Fitting a nanobody to the nucleoside diphosphate kinase regulator

The nanobody covers a surface built mostly of strands on the nucleoside diphosphate kinase regulator from Burkholderiales, where hydrophobic side chains lie among polar and charged ones. All structures and binding effects here are computed, not measured, and reflect a prediction model's judgment of the interface.

Target sequence: MNHITNSFRVLNELDHVRIDRLLSRKGQAGDTLNELLDDADIVPPRQVPGDVVTMYTRVIVLDLADGAQRTLTLCYPEDADASAGFVSVLSPIGTALLGRRAGEETQWTTPTGAVQRLRIVELLFQPEASGDYTR

Starting nanobody: QVQLQESGGGLVQAGGSLRLSCKASGITLSFSVLTWYRQAPGKERELVALIDRNGNTYTVDSVKGRFTISRDNVQNTVYLEMNNLKPEDTAVYYCNAIASPNGNHYWGQGTQVTVSS

Structure prediction before any mutation:
């Protein structure tokens, strides 16, 4: 039986520092992401579990409203490219994915009040699992 | 050449059971995310159940407890065991595989399931 978990987000130290720096330049942008950074479990890159969505992780997600499955890559804003599936960590979907694990569900509320929900199905590539701790 | 072939559909009375099979060639299902979708007349295709490469499953609420997805890596086949079938389960059922590492989707042709009252 699969259960929805309420686990804290897991971030590697490098991602935490880089995202924190990014948010400092943006001012008050990303209030949800600031709260995520404050509450996350921060671990050394070599200790990140292989099922955690880190920066530049490529992941299969399931849209729970329509059942569509997409492949996305979580990235910094300068690399965002919707046509290639590169989603910025500052976007609602990117913020919802960061630090979650395969098998978890995540959600966010749109400005109109609609709740959007995703399931993280599987990681196709995680830099840390491939030995890349500086990406 | 990737091919997915569904089988096991048919006509069944409400409360009955069926097992759908989807046999693959040209792709190794043990390295794929496998999903059953269904499409009823006049409706959009909807997800039913999926199984990831590690064997973890997700099943939509409307069929949870009644349908079970599983995989046989030796036979390169994914199954959908359907129990306590209801008329609203009537649909064409499609097998989908998402290959690793490219993330490409592959689809079968579908098999009809008809559940009579």

Numbering runs sequentially along each chain, not by an antibody scheme. Every change is in the binder.

1. The changes are L50W in CDR2 and P101Q and G103S in CDR3. Leu50 rests against target Val121, Pro101 grazes target Arg58 and Leu124, and Gly103 grazes target Thr71 and Leu124. How does this mutant stack up against the starting design on binding? Result: Far behind it, by prediction. No reliable pose emerges. Tryptophan may be too bulky beside Val121, but the blame cannot be pinned on one change.

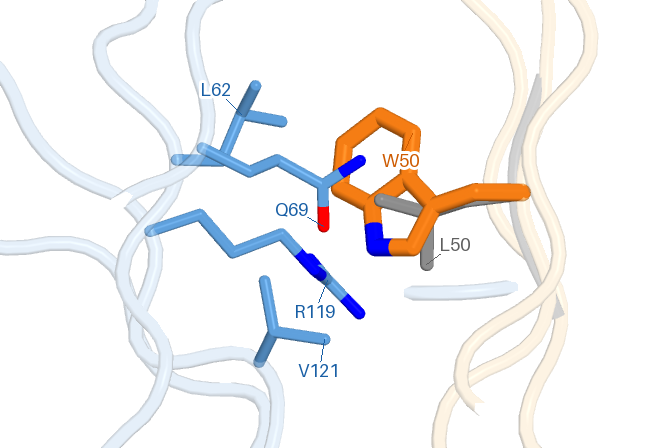
L50W is overlaid on the earlier pose near target Leu62, Gln69, Arg119 and Val121, with the old side chain gray, the new one orange and target residues blue. Each close-up shows one of several predicted models, with close polar atoms joined by dashes; the discussion ignores those that don't recur across predictions.

2. R53W replaces a CDR2 arginine that lies against target Glu122, forms a salt bridge and a backbone hydrogen bond with it, and bonds to the backbone of target Leu123. Is R53W harmful or helpful to the complex? Result: Predicted to be very harmful. The model cannot place the binder with confidence, probably because tryptophan lacks the charge and hydrogen-bonding reach of arginine.

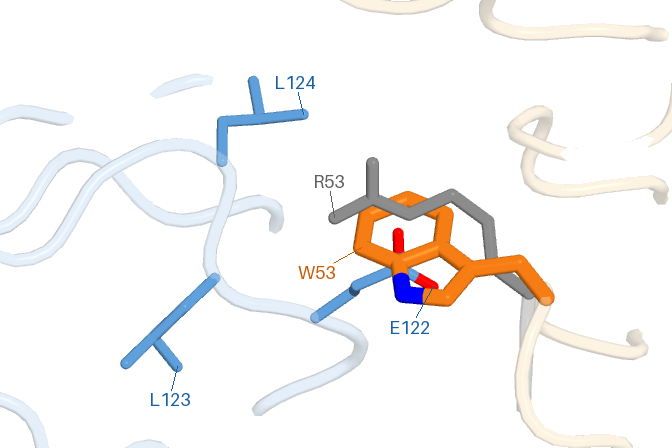
R53W is overlaid on the earlier pose beside target Glu122, Leu123 and Leu124.

3. S100G removes a CDR3 side chain that only brushes target Leu124. Is binding enhanced by this mutant? Result: Yes, predicted binding is enhanced, and S100G joins the running best. Gly100 touches Leu124 just as lightly, so the contacts do not explain the gain.

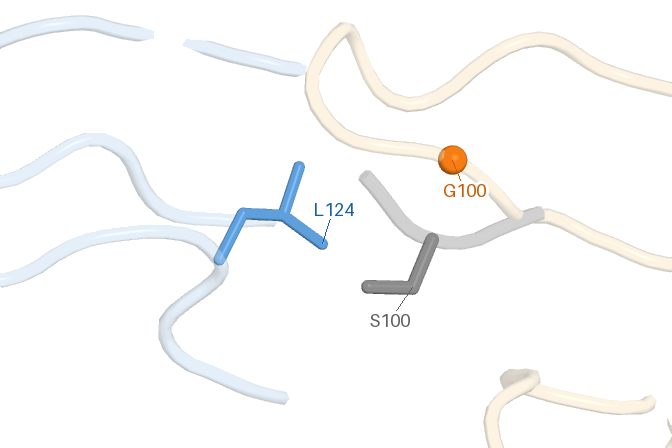
S100G is shown with target Leu124.

4. G103T puts a branched side chain where binder Gly103 skims target Thr71 and Leu124. How does it compare with the running best? Result: Far behind in predicted binding. No trustworthy pose is found, so the cause is unclear.

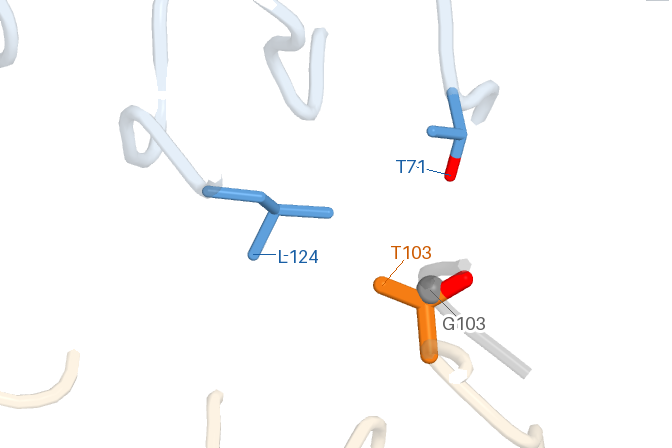
G103T is shown with target Thr71 and Leu124.

5. D52T replaces a CDR2 aspartate that sits close to another negative charge, target Glu122. Does it harm or help the complex? Result: It is predicted to help, and the running best now carries S100G and D52T. Thr52 makes only light contact with target Val121 and Glu122, which suggests that the benefit comes from removing repulsion.

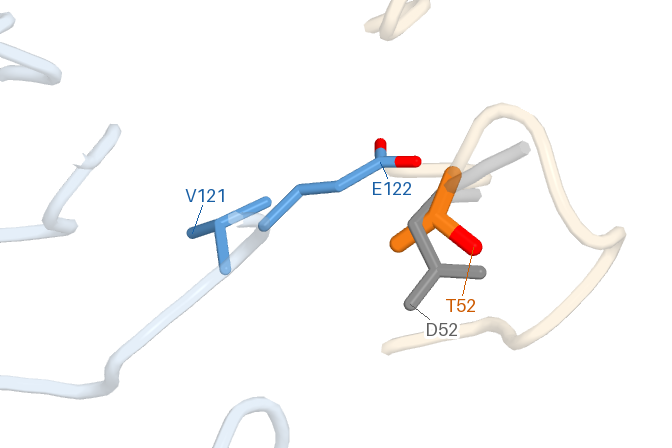
D52T is shown with target Val121 and Glu122.

6. Y58K replaces a CDR2 tyrosine that lies against target Leu62 and Arg119. Does this mutant enhance binding? Result: No, predicted binding is greatly diminished. The binder has no dependable placement. Lysine gives up the flat ring and brings a positive charge toward Arg119, and either could be costly.

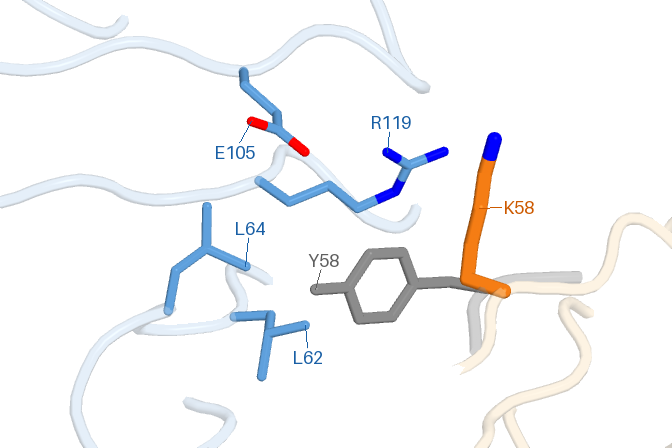
Y58K is overlaid on the earlier pose near target Leu62, Leu64, Glu105 and Arg119.

7. S32A alters a CDR1 serine with no lasting contact to the target. Where does it stand against the running best? Result: Roughly level in computed binding, and it is not kept. Ala32 makes no consistent contact either, so the hydroxyl probably matters little.

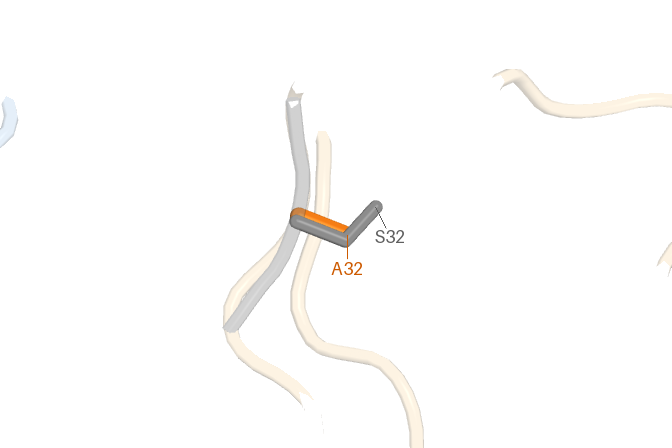
S32A is shown, with no target residue close enough to draw.

8. Y58W, P101G and H105N come together. Binder Tyr58 leans on target Leu62 and Arg119, and the Pro101 backbone hydrogen-bonds to target Arg58. His105 in CDR3 rests on target Gln69 and bonds to its backbone. Is the combination harmful or helpful? Result: Very harmful, the model predicts. It yields no convincing pose. A larger ring, a looser loop and lost histidine packing could each contribute.

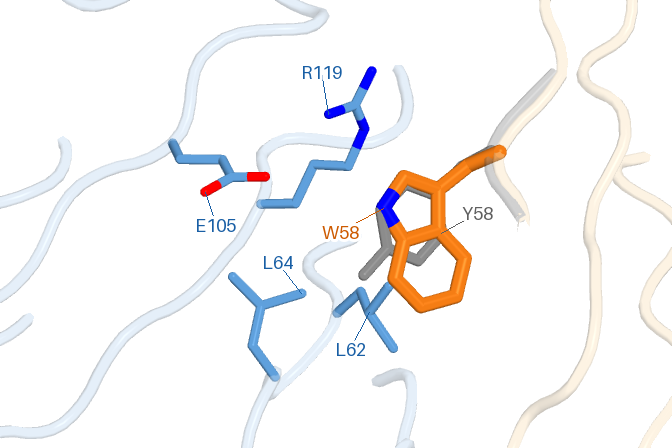
Y58W is overlaid on the earlier pose near target Leu62, Leu64, Glu105 and Arg119.

9. P101Y replaces the CDR3 proline whose backbone bonds to target Arg58. Is binding enhanced? Result: No, predicted binding is essentially unaltered, and proline stays. Tyr101 keeps the bond and settles against target Arg58 and Phe125, while binder Leu47 gains contact with target Gly67. The extra packing may be offset by the loss of proline's rigidity.

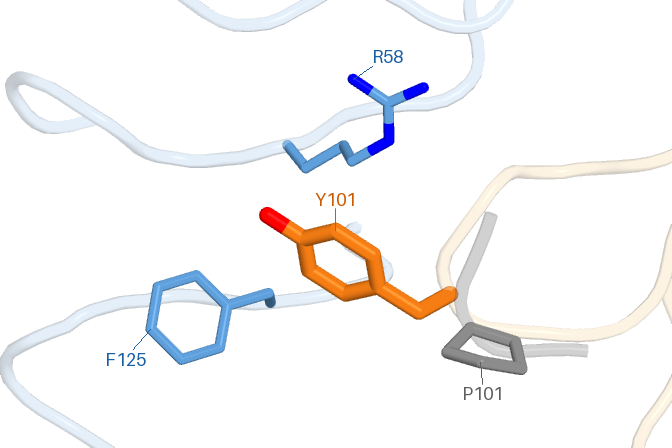
P101Y is shown with target Arg58 and Phe125.

10. G103T returns, now on a binder carrying D52T, where Gly103 still grazes target Thr71 and Leu124. How does it stack up against the running best? Result: Roughly level by prediction, so the running best stands. Thr103 presses against Thr71 and hydrogen-bonds to it. Only position 52 distinguishes this from mutant 4, suggesting that a better-settled CDR2 lets the interface tolerate the threonine.

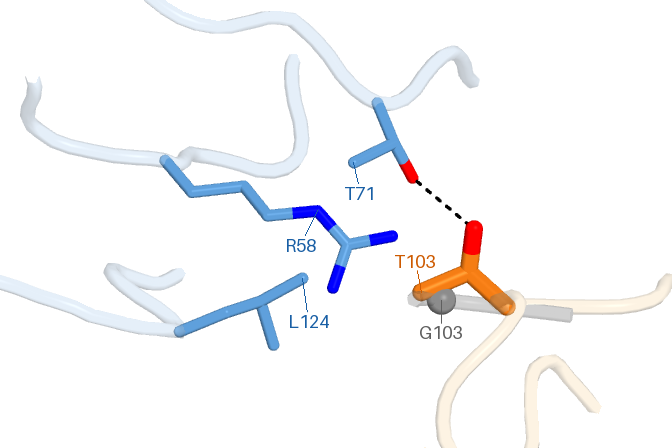
G103T is shown with target Arg58, Thr71 and Leu124.

11. G100A adds a methyl group where binder Gly100 brushes target Leu124. Is it harmful or helpful to the complex? Result: Neither; it is modelled as roughly neutral, and glycine stays. Ala100 keeps the same faint contact. Since alanine serves about as well, the earlier gain may owe more to losing serine's hydroxyl than to glycine's flexibility.

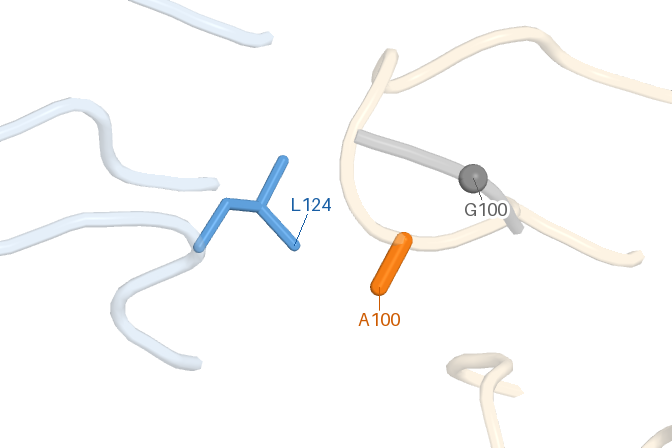
G100A is shown with target Leu124.

12. N102D makes an acid of a CDR3 asparagine that lightly touches target Thr71 and Leu124. Does it enhance binding? Result: No, computed binding is essentially unaltered, and the change is dropped. Asp102 skims those residues and target Arg58 but forms no salt bridge, which may be why the opposite charge earns nothing.

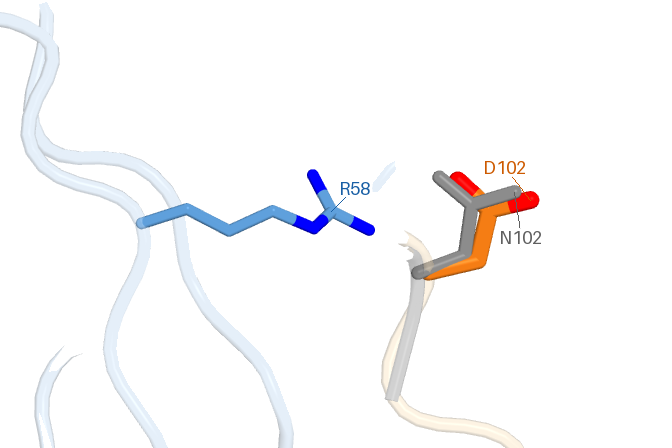
N102D is shown with target Arg58.

13. I98A shortens a CDR3 isoleucine nestled against target Ile60 and Gln69. How does it fare against the running best? Result: Far behind in predicted binding. Ala98 scarcely reaches Ile60, and binder His105 loses its bond to the Gln69 backbone. Isoleucine's bulk seems both to cover a hydrophobic spot and to support that neighboring bond.

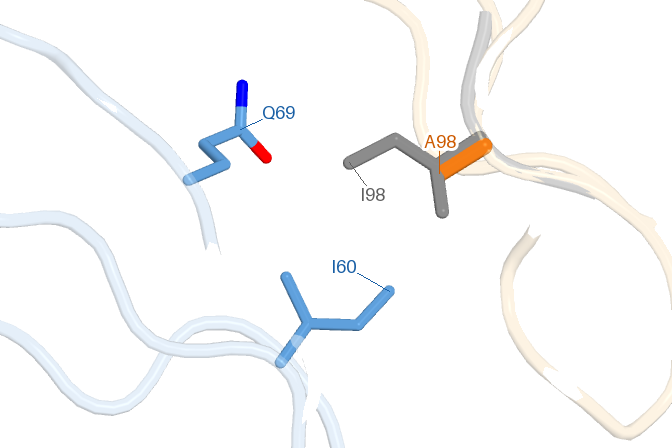
I98A is shown with target Ile60 and Gln69.

14. T35V in CDR1 accompanies N96L and G100V in CDR3. Thr35 hydrogen-bonds to target Gln69, Asn96 grazes that glutamine, and Gly100 brushes target Leu124. Do these changes harm or help the complex? Result: They are predicted to harm it severely. No reliable pose remains. Valine and leucine side chains cannot hydrogen-bond to Gln69, and Val100 may crowd the loop, but these effects cannot be separated.

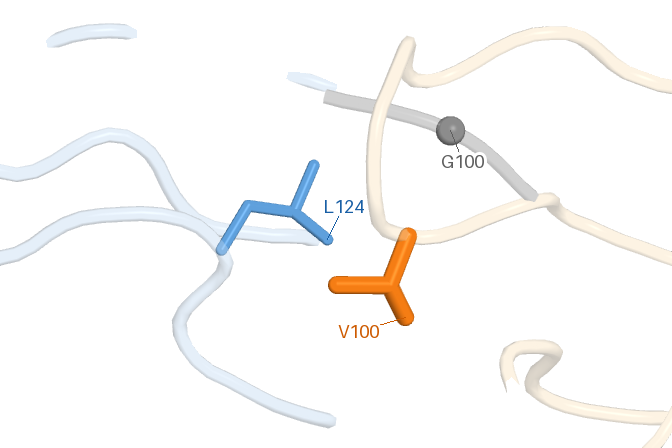
G100V is overlaid on the earlier pose beside target Leu124.

15. L34M and N54L are combined with G103T. Leu34 in CDR1 has no stable target contact, Asn54 in CDR2 just reaches target Glu122, and Gly103 skims target Thr71 and Leu124. Is binding enhanced by this mutant? Result: Yes, predicted binding is enhanced, and all three changes are kept. Met34 makes no lasting contact, Leu54 forms a backbone hydrogen bond with Glu122, and Thr103 rests on and bonds to Thr71. Binder Thr52 now packs against and hydrogen-bonds to Glu122, while Arg53 gains packing with Leu124. G103T alone is neutral in this background, so a closer CDR2 fit is a plausible cause, though no single change can claim the credit.

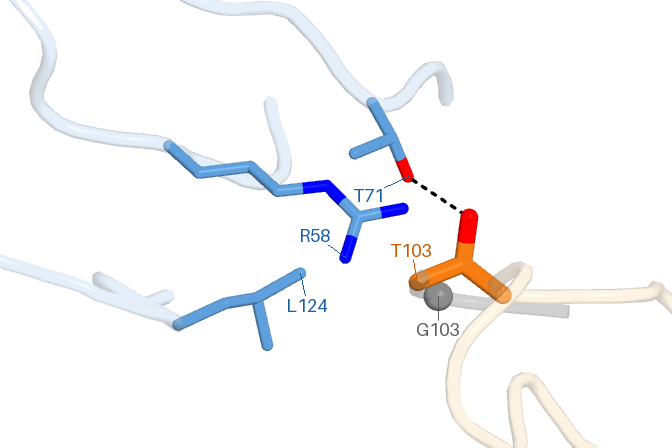
G103T is shown with target Arg58, Thr71 and Leu124.

The best design overall is mutant 15, carrying L34M, D52T, N54L, S100G and G103T. Its interface is confidently modelled, and its predicted binding is far better than that of the starting nanobody.

Final sequence: QVQLQESGGGLVQAGGSLRLSCKASGITLSFSVMTWYRQAPGKERELVALITRLGNTYTVDSVKGRFTISRDNVQNTVYLEMNNLKPEDTAVYYCNAIAGPNTNHYWGQGTQVTVSS

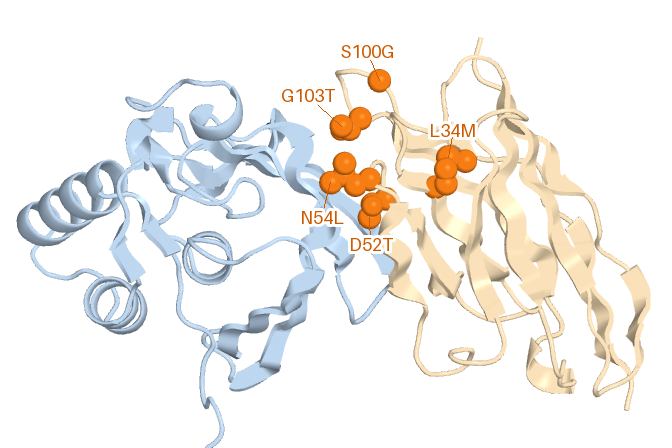
The whole final complex shows the target in pale blue and the binder in pale orange, with side chains that differ from the start as orange spheres.

So what does this target want from a binder? Around target Glu122, the predictions favor a positive arginine at binder position 53 and a small, neutral, polar side chain at 52, alongside a backbone bond from 54. They favor substantial hydrophobic bulk at binder position 98, over target Ile60, and tyrosine at 58, against target Leu62 and Arg119.

The best model also covers target Ile60, Leu62 and Val121 with binder Val33, Leu47 and Leu50, and surrounds target Gln69 with hydrogen bonds from binder Thr35, Tyr37 and His105, although none of these is tested alone. Binder position 100 suits glycine or alanine. Positions 32, 101 and 102 allow some variation, while the fate of threonine at 103 depends on the rest of the binder.

The predictions argue against an acid at binder position 52, tryptophan at 53, lysine at 58 and trimming 98 to alanine. With less certainty, because the changes come in groups, they also discourage tryptophan at 50 or 58 and replacing the polar side chains around target Gln69 with hydrophobic ones.